Engineer: The target is a DUF4352 domain-containing protein from Streptomyces: MAGCSSSTDANVDPPPSSVPKREKAAGPTQKKDKAPVLTVGKNASYDAASSTTRATLSVTFRAAKYVTASEISAGKPKGRFAVITLEVTNNGSRDGAFHPYGFMKWEGGDRVAQGVATLYSTGTQSVDSTYHPGESVTGDVVLDVPRKGGTVSYYDGTGTASLTFVMPAK

The starting nanobody, numbered sequentially like the target, is: QVQLQESGGGLVQAGGSLRLSCAASAAVSRLLGVGWYRQAPGKERAAAAAADEDGRSDAADSVKGRFTISRDNAKNTVYLQMNSLKPEDTAVYYCAALFSDDDDKAYWGQGTQVTVSS

The predicted pose of the binder on its target:
């Protein structure tokens, strides 16, 4: 494990195909629960925390599908395009933000891909926004993922995933 | 843990160019994803450009073809090259990044002002 296990540099080696080795304090008394895991149709909330604003945003995973580049008028993907449809709602009393670009990670068991949220549009209202109390947006995020299936996790600056979306197998 | 600091903003005439820098306290070679966000006066913060872990980037339709992300691993810096600037590009620009060595934490810079005069 010597050189390979310590090679977290992106341009040296890819991560091993096996389990990532970042779990060193995943301790005996872990009471920070794992991020909610959403299949299509499910809803969960997360804390959109920052040093100045703490709000709970509700996210409904409305739909997911795989699309071709021509269906969304895009150039060629690195892997394959998927479109997830999310409804993001602020039912609280403070502003909260949802910013997927740069903050989504795909995992497929033997492979990880980061930065999978693209700026391609399907013509829906963007979910990438600050949400004032009572605001709700339903819109698409176009992902470029290595393959069908796996999960996509969203990170909101707190060091653990805020939400995890289960991608359809087909 | 990781700190990001933007610089390179300022006043520029329409049609001009600026290069924003985002200096990181962690190795940029460990960068897993980066986004450049902007907040125009009276508007919400929204993504302008983003790049994946391999440096492949794209840009929002309003800036496509004009904004490009790059990085310099030796200087631990990510750049946003902004060309053909328009008054509507006036905003505070923030870099945001995800790094592999910090439990996949996402970090934001403090922002740098870009003002495009007509």
């Amino acid at each position: 494990m010597a050189g390979c296990s310590s090679s977290t540099d992106a341009n040296v080696d890819p991560p091993p195909s096996s389990v990532p080795k970042r779990e060193k304090a995943a301790g005996p008394t872990q009471k920070k629960d794992k991020a909610p895991v959403l299949t299509v149709g499910k809803n969960a909330s997360y804390d959109a925390a920052s040093s100045t604003t703490r709000a709970t945003l509700s996210v409904t995973f409305r739909a997911a599908k795989y699309v071709t580049a021509s269906e969304i008028s895009a150039g060629k993907p690195k892997g394959r395009f998927a479109v997830i449809t999310l409804e993001v709602t602020n039912n609280g009393s403070r502003d909260g933000a949802f910013h997927p670009y740069g903050f989504m990670k795909w995992e497929g068991g033997d492979r990880v891909a980061q930065g999978v949220a693209t700026l391609y549009s399907t013509g829906t209202q963007s979910v990438d926004s600050t949400y004032h109390p009572g605001e709700s947006v339903t819109g698409d995020v176009v992902l470029d993922v290595p393959r069908k299936g796996g999960t996509v996790s969203y990170y909101d600056g707190t060091g653990t995933a805020s939400l995890t979306f289960v991608m359809p197998a087909k | 843990q990781v700190q990001l600091q933007e610089s390179g903003g300022g006043l520029v005439q329409a049609g001009g160019s600026l290069r924003l820098s985002c200096a990181a306290s962690a190795a940029v070679s460990r960068l897993l994803g980066v986004g450049w966000y902007r907040q125009a006066p009276g508007k919400e913060r929204a993504a302008a450009a983003a790049a994946d872990e391999d440096g492949r980037s794209d840009a929002a339709d309003s800036v496509k073809g004009r904004f490009t992300i790059s990085r310099d691993n030796a200087k631990n810096t990510v750049y946003l090259q902004m060309n053909s600037l328009k008054p509507e590009d006036t905003a505070v620009y923030y870099c945001a990044a995800l790094f592999s060595d910090d439990d996949d934490k996402a970090y934001w810079g403090q922002g740098t002002q870009v003002t495009v005069s007509s």

Analyst: All structures and binding outcomes here are computed, not measured.

Engineer: Suppose the binder takes serine 29 to methionine and alanine 106 to lysine. Ser29 has no steady contact, while Ala106 rests on target Phe103. What happens to binding?

Analyst: Probably little change, so the starting design stays. Lys106 keeps that contact and adds a salt bridge to target Asp156, without evident benefit.

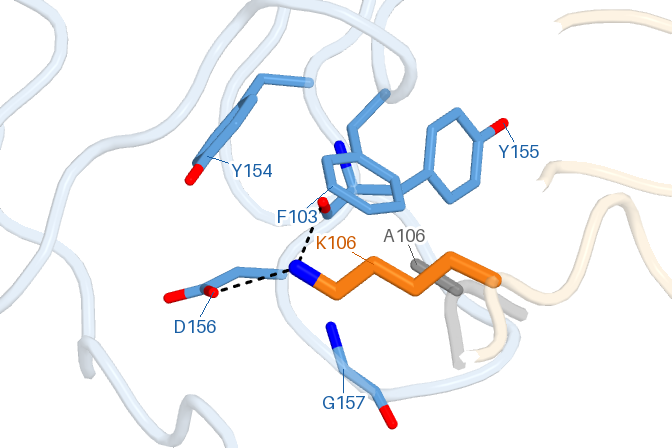
Alanine 106 to lysine near target Phe103 and Asp156, with the old side chain gray, the new orange and the target blue. Throughout, dashed lines are the polar contacts of just the one model drawn; some don't hold up in repeat predictions, and the text doesn't count them.

Engineer: How would you categorise aspartate 103 to valine? This binder CDR3 residue only grazes target Gly159.

Analyst: Affinity-reducing, by prediction. No reliable pose emerges, and so faint a contact does not explain the loss.

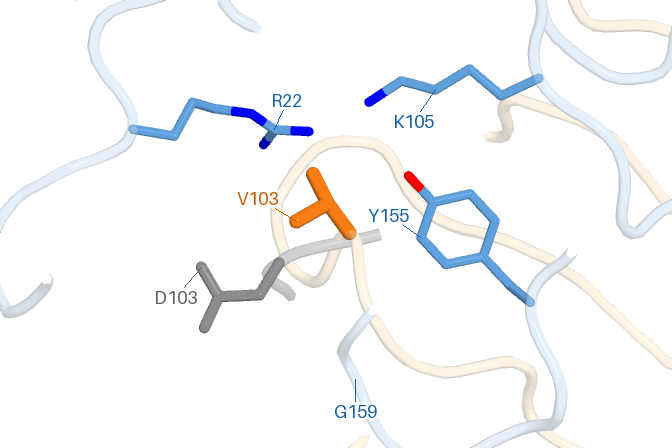
Aspartate 103 to valine, overlaid on the earlier pose near target Gly159.

Engineer: Would aspartate 103 to phenylalanine be preferred, together with aspartate 101 to proline at a CDR3 position lacking steady contacts?

Analyst: No, the starting design is predicted to bind far better. The variant cannot be placed confidently; perhaps the loop changes shape.

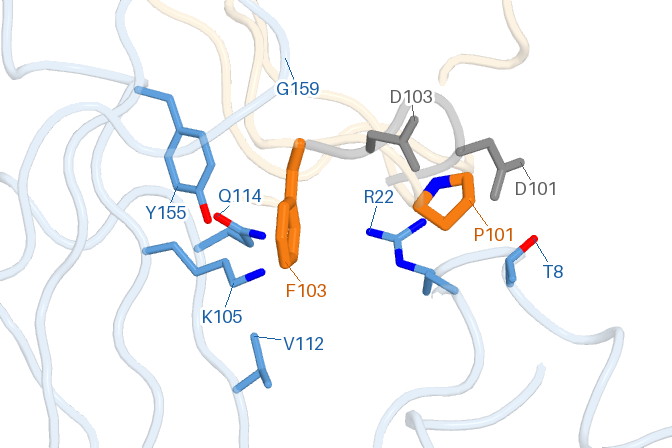
Aspartate 103 to phenylalanine and aspartate 101 to proline, overlaid on the earlier pose near target Lys105 and Tyr155.

Engineer: Suppose CDR1 takes serine 29 to lysine, leucine 32 to alanine and glycine 33 to phenylalanine. Leu32 lies against target Gln114, and Gly33 brushes target Gly102 and Gly115.

Analyst: Binding would probably weaken. The pose is uncertain, but phenylalanine may crowd the target backbone.

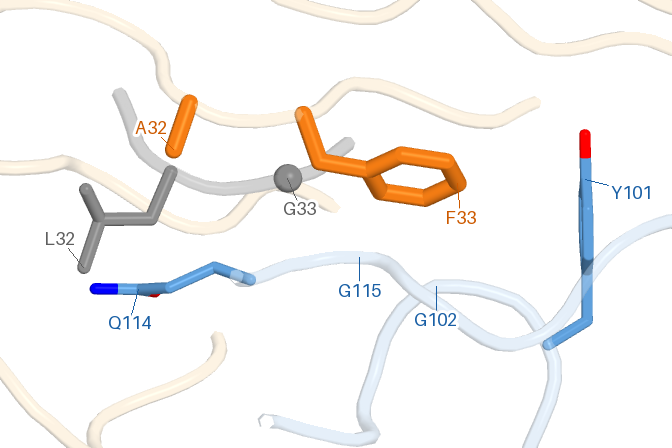
Glycine 33 to phenylalanine and leucine 32 to alanine near target Gly102 and Gln114.

Engineer: Categorise alanine 50 to phenylalanine, arginine 56 to asparagine and alanine 59 to leucine, in CDR2. Both alanines graze target Leu119, and the arginine grazes target Lys76 and Lys78.

Analyst: Predicted to be affinity-reducing. There is no dependable pose, though the added bulk may fit poorly.

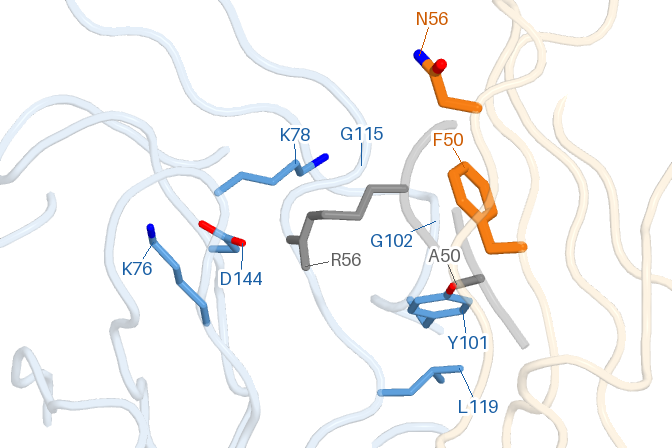
Alanine 50 to phenylalanine and arginine 56 to asparagine near target Lys78, Tyr101 and Leu119.

Engineer: Would the binder's aspartate 103 to proline, beside target Gly159, be preferred?

Analyst: No, the starting design is expected to bind far better, and the variant finds no clear pose. Every variant replacing this aspartate loses ground, suggesting it supports the loop's shape or charge.

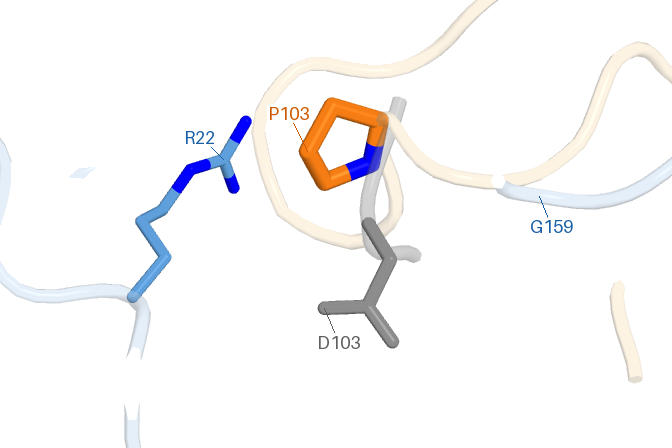
Aspartate 103 to proline, overlaid on the earlier pose near target Arg22 and Gly159.

Engineer: Suppose CDR3 takes alanine 97 to lysine, where the alanine just reaches target Phe103.

Analyst: Binding would likely weaken. No convincing pose forms; a long, charged side chain may not fit the loop's base.

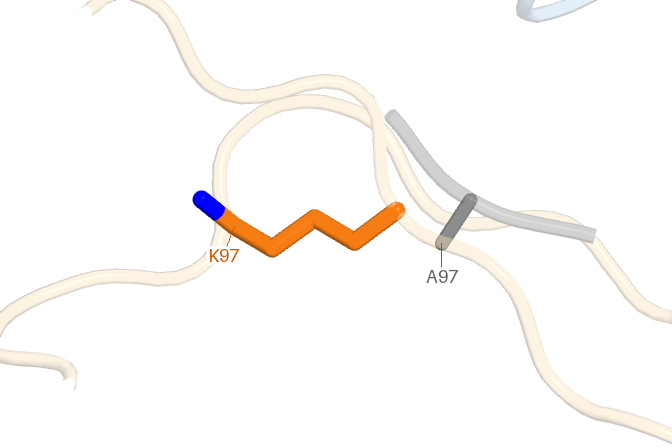
Alanine 97 to lysine, with no target residue close enough to draw.

Engineer: Categorise aspartate 52 to asparagine in CDR2 with lysine 105 to arginine in CDR3. The aspartate salt-bridges target Lys78 and touches target Gly115; the lysine meets target Gly159.

Analyst: Strongly affinity-enhancing, by prediction, making this the best design so far. Asn52 trades the salt bridge for a hydrogen bond to the backbone of target Gly115, while Arg105 stays on target Gly159. Binder Leu98 gains target Phe103, and binder Leu32 moves from target Gln114 to target Lys105. Better packing may contribute, but neither edit can be credited alone.

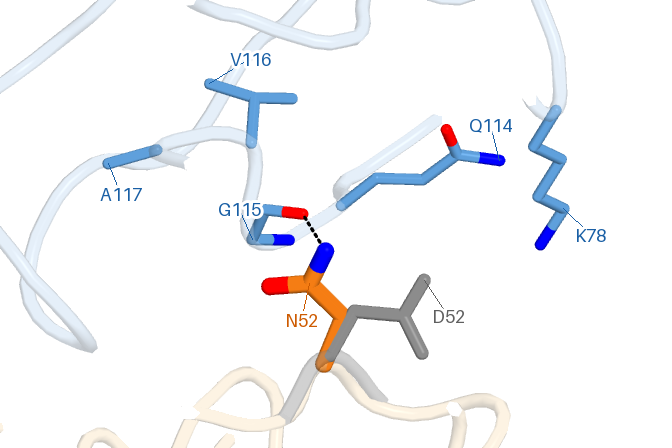
Aspartate 52 to asparagine near target Lys78 and Gly115.

Engineer: Would leucine 32 to isoleucine, at that CDR1 contact with target Lys105, be preferred over this design?

Analyst: Yes, it is predicted to bind better and is carried forward. Ile32 touches both Lys105 and Gln114 of the target, so its branching may suit their aliphatic stems.

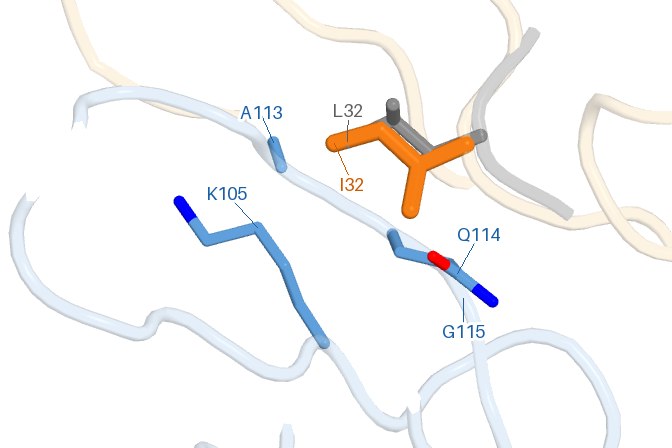
Leucine 32 to isoleucine near target Lys105 and Gln114.

Engineer: Suppose the binder takes asparagine 52 to serine, alanine 96 to tryptophan and leucine 98 to tyrosine. Asn52 bonds to target Gly115. Both CDR3 residues contact target Phe103, with Leu98 also on target Tyr155.

Analyst: Binding would probably weaken greatly. The pose is unresolved, but two large rings could overfill this aromatic patch.

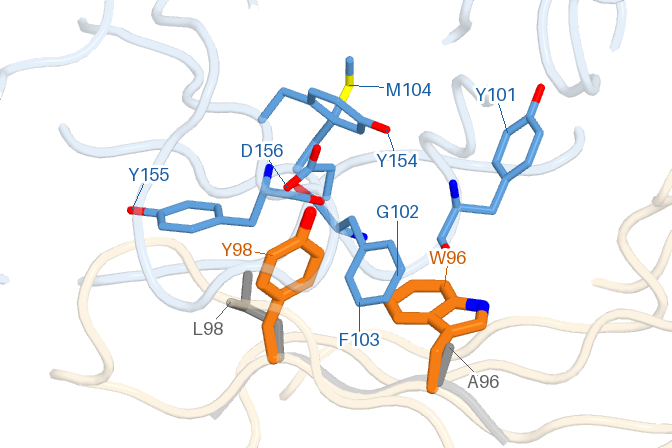
Leucine 98 to tyrosine and alanine 96 to tryptophan, overlaid on the earlier pose near target Phe103 and Tyr155.

Engineer: Categorise asparagine 52 to aspartate, serine 57 to threonine and aspartate 58 to serine, in CDR2. Asn52 and Asp58 bond to the target backbone at Gly115 and Leu119 respectively; Ser57 has no steady partner.

Analyst: Predicted to be affinity-enhancing, so all three are kept. The pose shifts, with Asp52 against target Val116 and Thr57 still free. Ser58 retains the backbone bond and nestles against target Thr118, Leu119 and Tyr120. A small, neutral residue may suit that uncharged stretch, though its effect is not isolated.

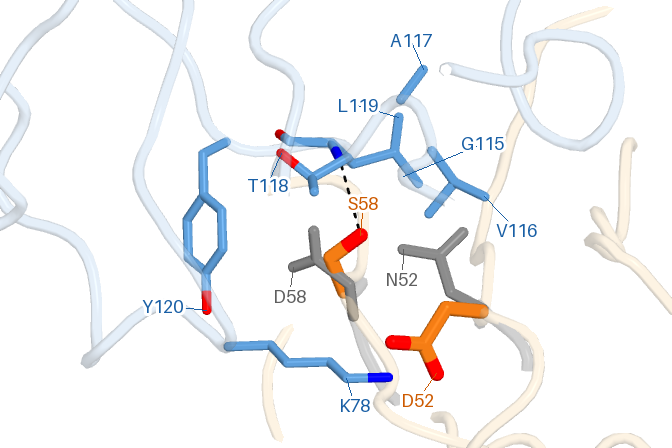
Aspartate 58 to serine and asparagine 52 to aspartate near target Val116, Leu119 and Tyr120.

Engineer: Would glycine 33 to tyrosine, leucine 98 to valine and aspartate 104 to threonine be preferred? Binder Gly33 skims target Gly102, Leu98 contacts target Tyr155, and Asp104 salt-bridges target Lys105.

Analyst: No, the best design so far has far better predicted binding. Without a trustworthy pose, crowding and a lost salt bridge are only possibilities.

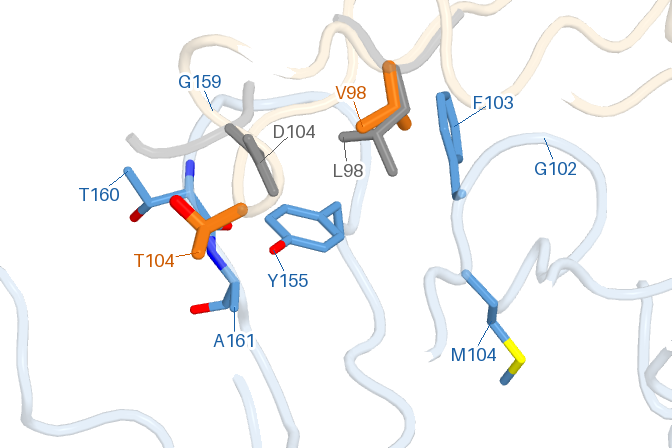
Aspartate 104 to threonine and leucine 98 to valine, overlaid on the earlier pose near target Phe103 and Tyr155.

Engineer: Suppose CDR3 takes arginine 105 to alanine and alanine 106 to proline. Arg105 brushes target Gly159 and Thr160. Ala106 touches target Phe103 and Gly157 and shares a backbone hydrogen bond with target Gly159.

Analyst: Binding would likely weaken sharply. The pose shifts, and Pro106 keeps only target Gly157. Proline cannot donate a backbone hydrogen bond, which may matter, as may losing the arginine.

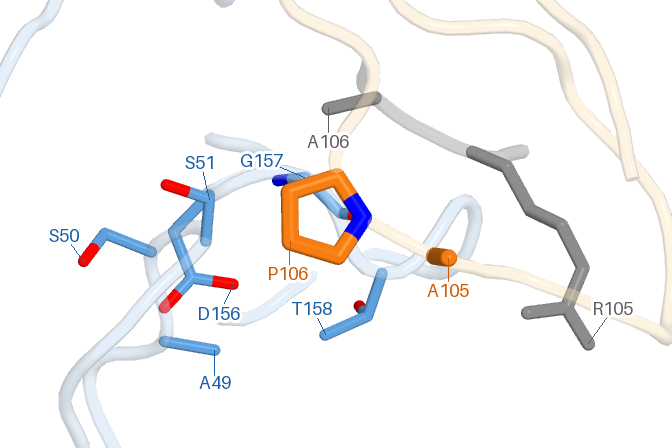
Alanine 106 to proline and arginine 105 to alanine near target Gly157 and Thr158, with the old binder overlaid on the new pose.

Engineer: Categorise aspartate 52 to leucine, at the CDR2 contact with target Val116.

Analyst: Affinity-neutral in the predictions, so it is not kept. Leu52 meets target Thr118 in a shifted pose, and binder Asp54 loses its salt bridge to target Lys78. New contacts elsewhere may compensate.

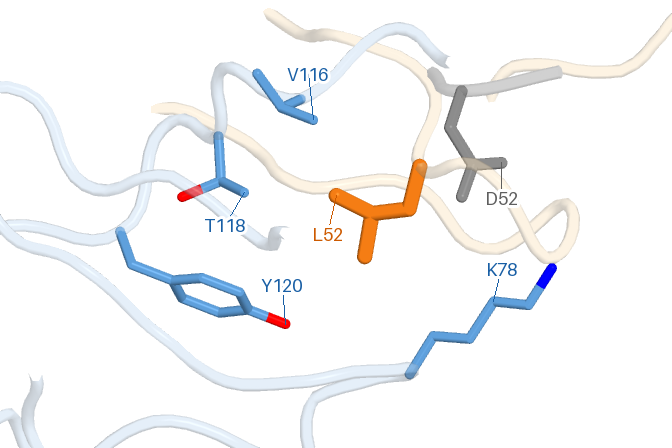
Aspartate 52 to leucine near target Val116 and Thr118.

Engineer: Would arginine 56 to threonine, alanine 59 to valine and tyrosine 107 to tryptophan be preferred? Binder Arg56 bonds to the backbone of target Lys76 and lies along target Lys78; the others make only glancing contacts.

Analyst: No, the best design so far is predicted to bind better. The pose moves, Thr56 lacks that bond, and binder Tyr37 loses its bond to target His99. Those losses may contribute.

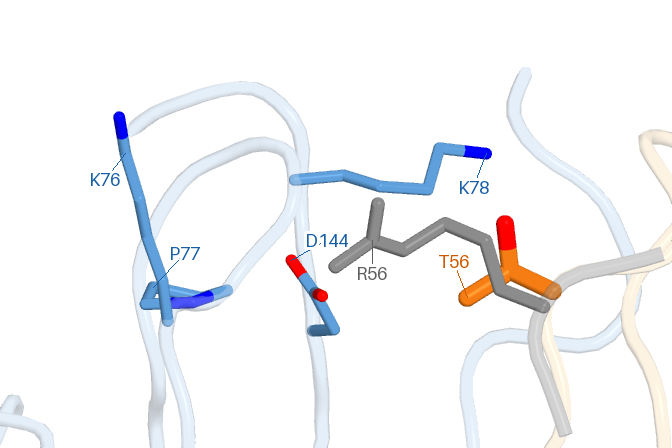
Arginine 56 to threonine near target Lys76 and Lys78.

Engineer: Suppose CDR1 takes isoleucine 32 to valine and glycine 33 to alanine. Ile32 rests on target Lys105, and Gly33 skims target Gly102.

Analyst: Probably little change in binding, so neither is kept. Val32 touches target Lys105 and Gln114, and Ala33 meets target Gly102 and Val116. There seems to be room for a methyl group.

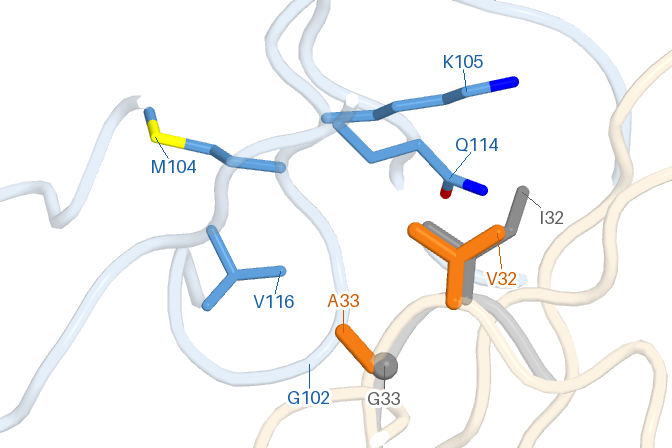
Isoleucine 32 to valine and glycine 33 to alanine near target Gly102, Lys105 and Val116.

Engineer: Categorise serine 58 to isoleucine with leucine 98 to tyrosine. Binder Ser58 bonds to target Leu119, and Leu98 sits against target Tyr155.

Analyst: Predicted to be strongly affinity-reducing, with no reliable pose. Both variants carrying Tyr98 fare badly, which suggests crowding, but neither isolates it.

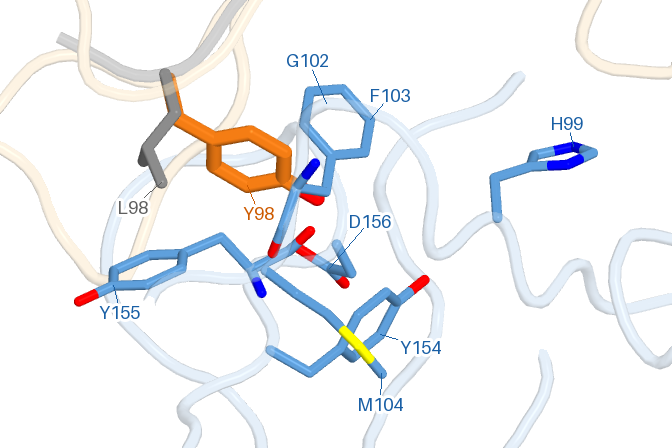
Leucine 98 to tyrosine, overlaid on the earlier pose near target Phe103 and Tyr155.

Engineer: Which design is best overall?

Analyst: The one with leucine 32 to isoleucine, serine 57 to threonine, aspartate 58 to serine and lysine 105 to arginine. It has a confidently modelled interface and far better predicted binding than the start: QVQLQESGGGLVQAGGSLRLSCAASAAVSRLIGVGWYRQAPGKERAAAAAADEDGRTSAADSVKGRFTISRDNAKNTVYLQMNSLKPEDTAVYYCAALFSDDDDRAYWGQGTQVTVSS

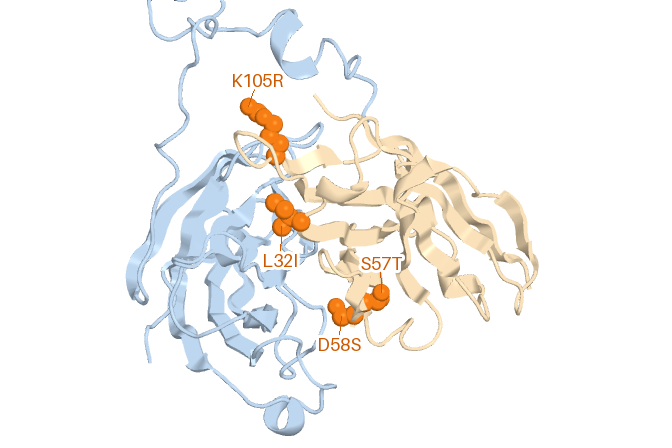
The final complex, with the target pale blue, the binder pale orange and side chains differing from the start as orange spheres.

Engineer: What does this target want from a binder?

Analyst: The predictions favor covering its His99, Tyr101, Phe103 and Tyr155 with the binder's framework aromatics Tyr37 and Trp108 and its aliphatic Ala96, Leu98 and Ala106. Around that core, binder Glu53 and Asp54 pair with target Lys78, binder Asp104 pairs with target Lys105, and binder Arg56 bonds to the target backbone.

In the binder, they favor isoleucine at 32, the only gain isolated, and less certainly serine at 58 and arginine at 105. Position 52 tolerates varied chemistry. They disfavor replacing Asp103 or putting lysine at 97, and combined edits caution against prolines in CDR3 and large rings at 33, 50, 96 and 98.